A binder that covers exposed, greasy side chains has to fit around them while accommodating the charges and backbone groups in between. That is the problem posed by this DUF192 domain-containing protein from Pseudidiomarina, where a helical stretch rich in aromatic and aliphatic residues lies beside strands and a loop tryptophan. All structures and effects here come from computer prediction, not measurement.

The target sequence: MKQGRFILRKSGRCIWREVKVMEYFPQRLVGMLYLRVASPQRAFWFPRCNAIHTWGMRFAIDVIGLDKQLRIATVVRNVQPAQVVRLAGVDSIIECEAGCPLPLETWIGDHLEFANKELCYE

The starting design, a three-helix minibinder of 85 residues: GPEYYSEAEAREMLEYFREEYEDSRAQYEEWRRTGAASEAVLEIFEEALRALEEFLSIPPEEVSREDLRELLEELYRLYKRFEAQ

Modelled complex:
Amino acid sequence: MKQGRFILRKSGRCIWREVKVMEYFPQRLVGMLYLRVASPQRAFWFPRCNAIHTWGMRFAIDVIGLDKQLRIATVVRNVQPAQVVRLAGVDSIIECEAGCPLPLETWIGDHLEFANKELCYE
Amino acid sequence: GPEYYSEAEAREMLEYFREEYEDSRAQYEEWRRTGAASEAVLEIFEEALRALEEFLSIPPEEVSREDLRELLEELYRLYKRFEAQ
Repeated sequence: MKQGRFILRKSGRCIWREVKVMEYFPQRLVGMLYLRVASPQRAFWFPRCNAIHTWGMRFAIDVIGLDKQLRIATVVRNVQPAQVVRLAGVDSIIECEAGCPLPLETWIGDHLEFANKELCYE
Repeated sequence: GPEYYSEAEAREMLEYFREEYEDSRAQYEEWRRTGAASEAVLEIFEEALRALEEFLSIPPEEVSREDLRELLEELYRLYKRFEAQ
């Protein structure tokens, strides 16, 4: 399974240090069921995905929609369990635990870069 | 408390999971055709697709919270196997 981090291109700031890439069906659905994790550095990235569900979840999440160039296109905070969220114009989605302290909305339009974790997983 | 989802809830859930099933089946068939995935990965996908098929066959008025829990637990077990590949 691919892991890495997301970096804000214009500043070099690491936004999430522990990103799991949920590329295919079993990973994609289970990503919605992830255990509660008290870490602002962890996120789940769903490539080629413009919709998510929270059925079976026990906590709320923050959802970040990216376009094909990995620009932040939309931020939806505090999505409660038992919902479906569909994001028009989005090519991929990042999920993290609700209450993310980062000023994500101020970065709408900015590029993210994904960096693989070479030492362990290349 | 309710052992079953409302019909509206069940229809929304089944619609979403049906879309995931169709996308996943298309990916599985492509991998089978091209040989791009190992036999172990294909077996995991087959089990996951079968679990979804069973869940999707439940009438909306009969979808229980237990049905969803069983599906999600099986998908989690399959995810752990996939992660180990």

Each mutant is built on the incumbent, the best design so far, and compared with it.

The first mutant is Met13Ile + Ala48Asp. The binder's Met13 rests against target Trp55, and its Ala48 against target Phe25. The predicted call: binding is down. Both replacements keep those partners, but binder Tyr16 loses its hydrogen bond to the backbone of target Ala51. A carboxylate against a phenyl ring is a plausible cost, though either mutation could be responsible.

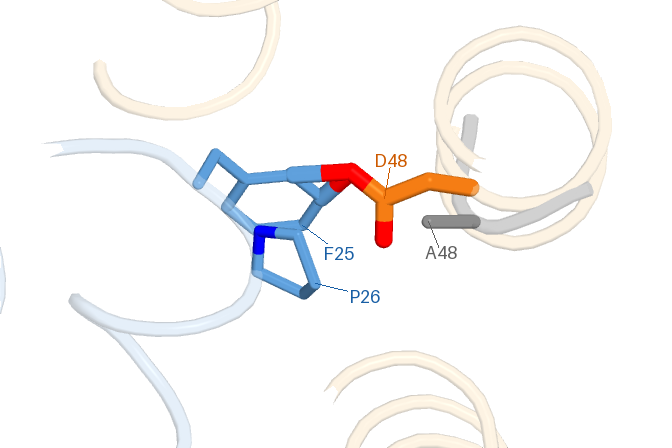
Ala48Asp beside target Phe25 and Pro26, with the old side chain gray, the new one orange and target residues blue. Dashes in these pictures mark polar contacts in a single prediction; only those that persist from model to model count as bonds in the text.

Glu9Ile changes another binder residue lying on target Trp55. The Ile9 form is predicted to grip the target less tightly. Isoleucine still meets the ring, so the contacts leave the drop unexplained.

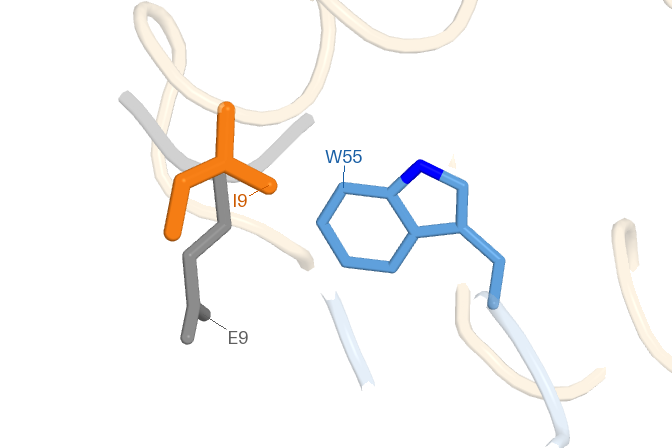
Glu9Ile with target Trp55.

Glu12Val replaces a helix 1 glutamate that sits against target Val84. In the model, it appears to boost binding. Valine reaches both Val84 and Trp55 of the target, and a compact hydrocarbon probably suits these neighbors better than a charge does. Although binder Glu20 loses its salt bridge to target Arg28, this mutant becomes the incumbent.

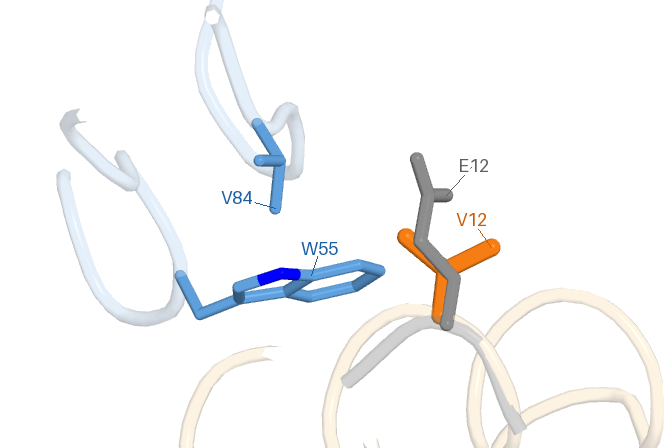
Glu12Val with target Trp55 and Val84.

Phe17Asp swaps out a ring that touches target Leu29, His53 and Trp55. Here the computed call is that binding is sharply down. Aspartate only grazes Leu29 and misses the other two. It likely leaves a gap and puts a charge where water has poor access.

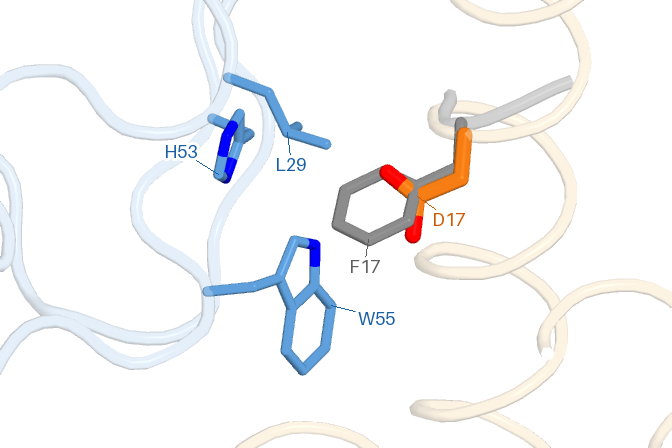
Phe17Asp with target Leu29, His53 and Trp55.

In Phe45Leu + Tyr76Leu, the outgoing rings contact target Tyr24 and Phe25 (from position 45) and Tyr34 (from 76). This form is expected to hold the target less tightly. Leu76 keeps its partner, but Leu45 retains only Phe25. Reduced aromatic coverage may be the cause, with neither mutation tested alone.

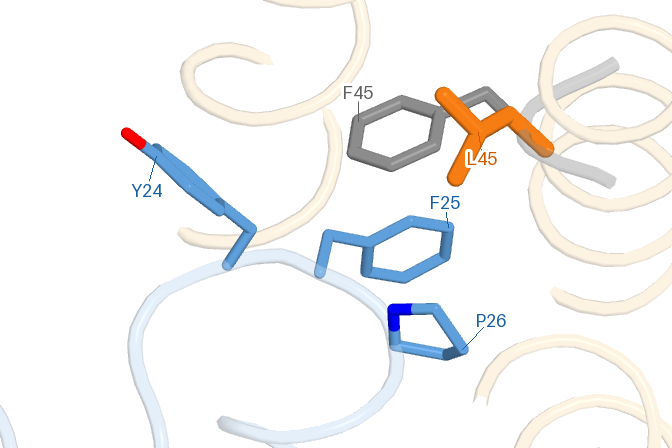
Phe45Leu with target Tyr24, Phe25 and Pro26.

Met13Asp + Ala48Lys returns to the binder residues facing target Trp55 and Phe25, respectively. In the prediction, the pair appears to compromise binding. The binder shifts: Asp13 forms a salt bridge with target Arg28, Lys48 hydrogen-bonds to the backbone of target Tyr24, and binder Tyr16 leaves target Ala51. The new polar links apparently do not repay the lost packing.

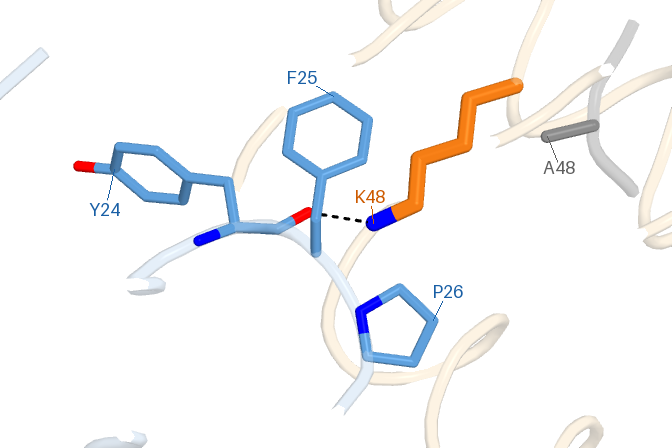
Ala48Lys with target Tyr24, Phe25 and Pro26.

Val12Ala + Leu75Ala trims two side chains, the first touching target Trp55 and Val84, the second target Phe25, Pro26 and Leu29. The model's call is that binding falls. Ala12 has no lasting contact with the target, and Ala75 keeps only Leu29. A methyl group is probably too short at one or both positions.

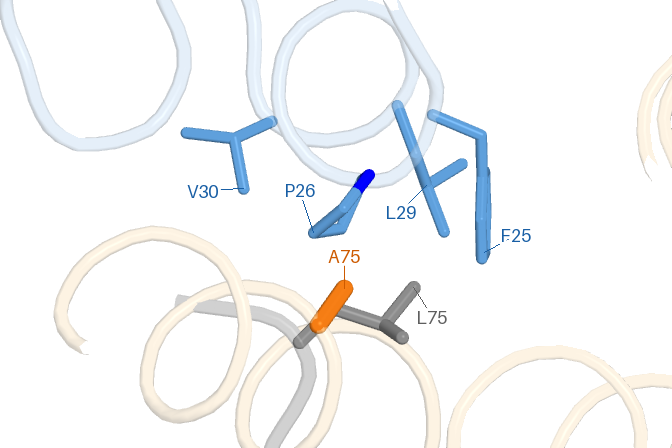
Leu75Ala with target Phe25, Pro26, Leu29 and Val30.

Phe45Tyr adds a hydroxyl to the helix 2 ring lying against target Tyr24 and Phe25. The Tyr45 form is predicted to grip more tightly and is the new incumbent. It keeps both contacts and hydrogen-bonds to the backbone of Phe25, while binder Glu20 regains its salt bridge to target Arg28. Tyrosine seems to satisfy a polar group without giving up the aromatic fit.

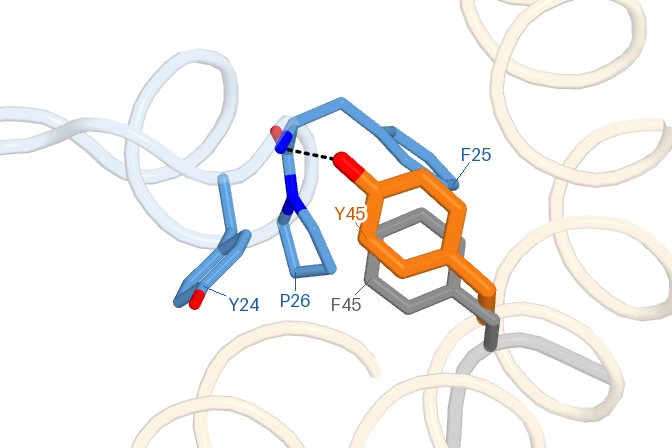
Phe45Tyr with target Tyr24, Phe25 and Pro26.

Glu19Tyr + Leu68Trp replaces a glutamate salt-bridged to target Arg86 and a leucine touching target Trp55. As modelled, the combination appears to compromise binding severely. Tyr19 just brushes target Asn50, Trp68 spreads across target His53 and Trp55, and binder Tyr16 loses its backbone hydrogen bond. The added bulk may unseat the binder, but the blame cannot be divided.

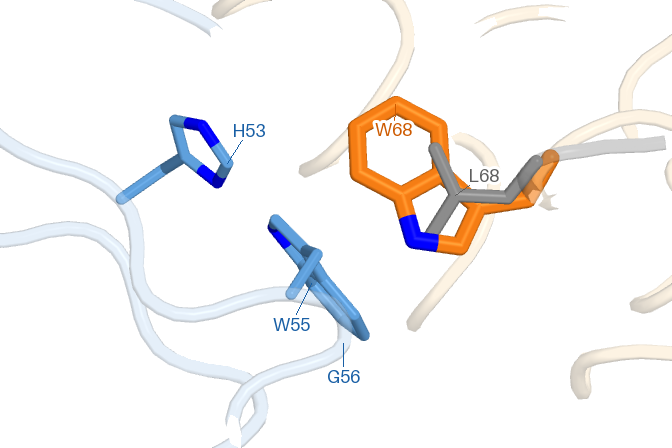
Leu68Trp with target His53, Trp55 and Gly56.

Glu19Arg reverses the charge of the binder residue paired with target Arg86. The predicted call: binding is flat, and the incumbent stays. Two positive charges now sit close together at little apparent cost, which suggests the salt bridge contributes little, perhaps because water screens it.

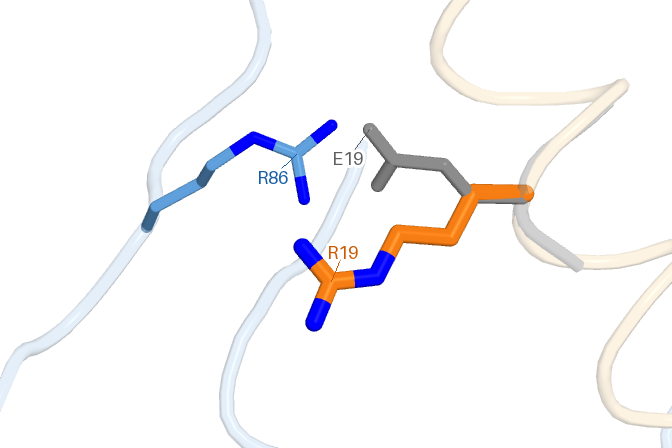
Glu19Arg with target Arg86.

Leu72Val + Leu75Ile alters two helix 3 leucines, which meet target Leu33 and Leu29, respectively. This form is computed to grip far less tightly. Yet both replacements gain neighbors on the target: Val72 adds Tyr34, and Ile75 adds Pro26 and Val30. Meanwhile, binder Val12 slips off target Val84. Both new side chains branch next to the backbone, which helices tolerate less well, so they may disturb the bundle's fit.

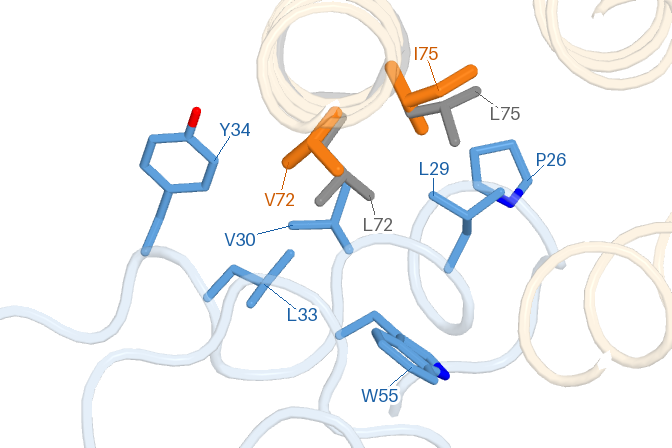
Leu72Val + Leu75Ile with target Pro26, Leu29, Val30, Leu33, Tyr34 and Trp55.

Ala48Leu enlarges the small side chain facing target Phe25. In the model, it appears to weaken binding greatly. Leucine still touches Phe25, but binder Leu49 loses that ring, binder Tyr45 loses target Tyr24, and the Tyr16 hydrogen bond disappears. Space here is probably tight, a reading that also fits the aspartate and lysine mutants.

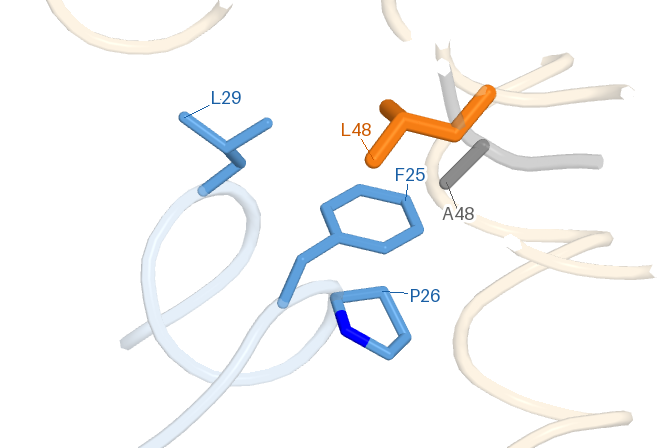
Ala48Leu with target Phe25, Pro26 and Leu29.

Tyr79His changes a ring that spans target Met1, Met22, Gln27 and Val30. The computed call is that binding is down. Histidine keeps Met1 and Gln27 and hydrogen-bonds to the latter, but lets go of the other two. That bond may be a poor trade for the nonpolar contact.

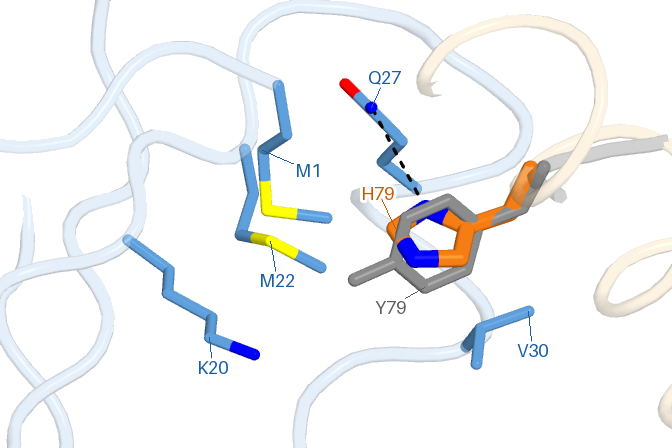
Tyr79His with target Met1, Lys20, Met22, Gln27 and Val30.

Asp23Arg + Tyr79Ala removes the same ring and replaces an aspartate that has no consistent target contact. This form is predicted to hold on more tightly, and takes over as incumbent. Arg23 hydrogen-bonds to the backbone of target Arg48 despite lying near target Arg28, which gains a hydrogen bond from binder Ser24. Ala79 settles against target Pro26, Gln27 and Tyr34. Alanine may allow a closer approach than either ring does, or the arginine may supply the gain.

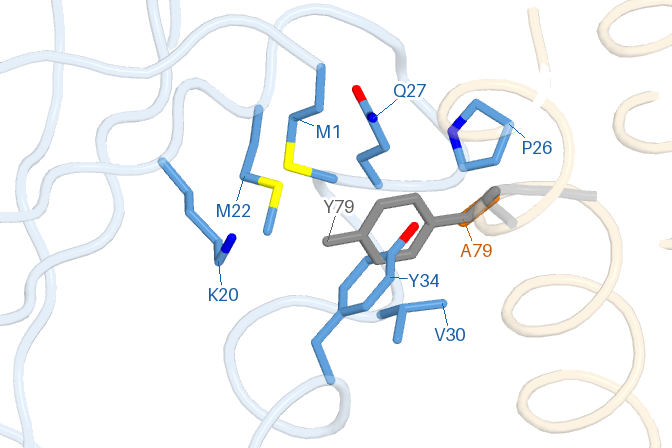
Tyr79Ala with target Met1, Lys20, Met22, Pro26, Gln27, Val30 and Tyr34.

In Glu20Gln + Lys80Leu, the original glutamate touches target Phe25 and Leu29 and pairs with Arg28, while the lysine lies on target Tyr34. By prediction, the pair appears to compromise binding. Leu80 keeps Tyr34, but Gln20 retains only Leu29, and hydrogen bonds from binder Tyr16 and Ser24 vanish. Neutralizing Glu20 may unravel the network around Arg28, though Leu80 could contribute.

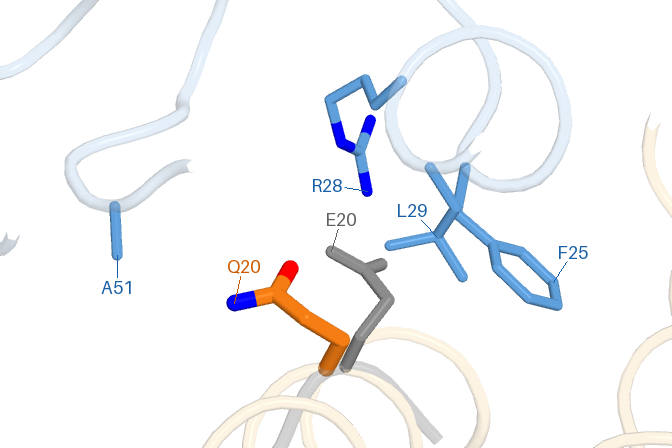
Glu20Gln with target Phe25, Arg28, Leu29 and Ala51.

Ser24Ala removes the hydroxyl from a residue that touches target Phe25 and hydrogen-bonds to target Arg28. The predicted call: binding is down. Alanine keeps Phe25 but cannot make the bond, and binder Tyr16 and Arg23 also lose their links to the target backbone. The serine probably helps hold helix 1 in position.

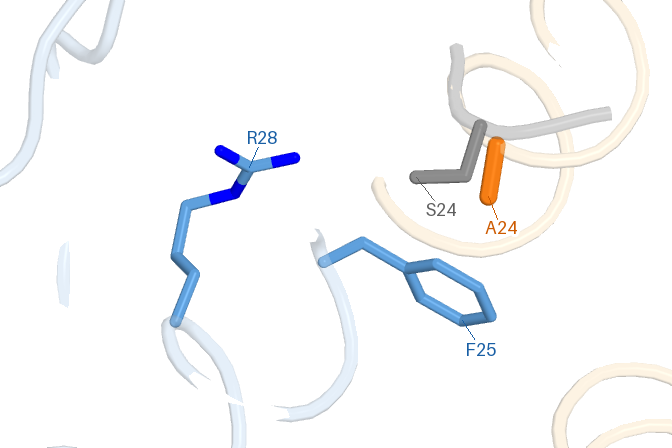
Ser24Ala with target Phe25 and Arg28.

The best design carries Glu12Val + Asp23Arg + Phe45Tyr + Tyr79Ala. It is predicted to bind far better than the start, with a confidently modelled interface.

Its sequence: GPEYYSEAEARVMLEYFREEYERSRAQYEEWRRTGAASEAVLEIYEEALRALEEFLSIPPEEVSREDLRELLEELYRLAKRFEAQ

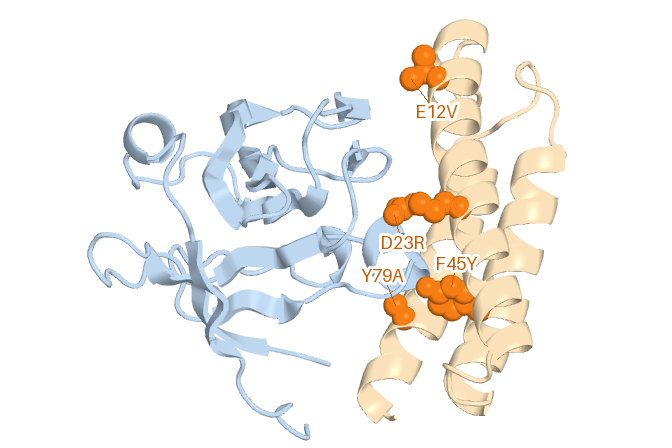
The final complex, with the target pale blue, the binder pale orange and side chains that differ from the start as orange spheres.

For this target, the predictions favor nonpolar side chains of well-matched size. On the binder, that means valine at 12 against target Val84, phenylalanine at 17 over target Leu29 and His53, and alanine at 48 facing target Phe25. Met13 and the leucines at 68, 72 and 75 are sensible to keep, though they were changed only in pairs.

They also favor well-placed polar groups: Tyr45 bonding to the backbone of target Phe25, and Ser24, probably with Glu20, engaging target Arg28. Arg23 and Ala79 are supported only together. Binder Tyr16 is never mutated, but every mutant that loses its bond to target Ala51 fares worse. Position 19 accepts either charge.

The predictions argue against aspartate at 17, bulk at 48, isoleucine at 9, histidine at 79 and the valine and isoleucine pairing at 72 and 75. An added contact seems to help only when the surrounding interface stays well seated.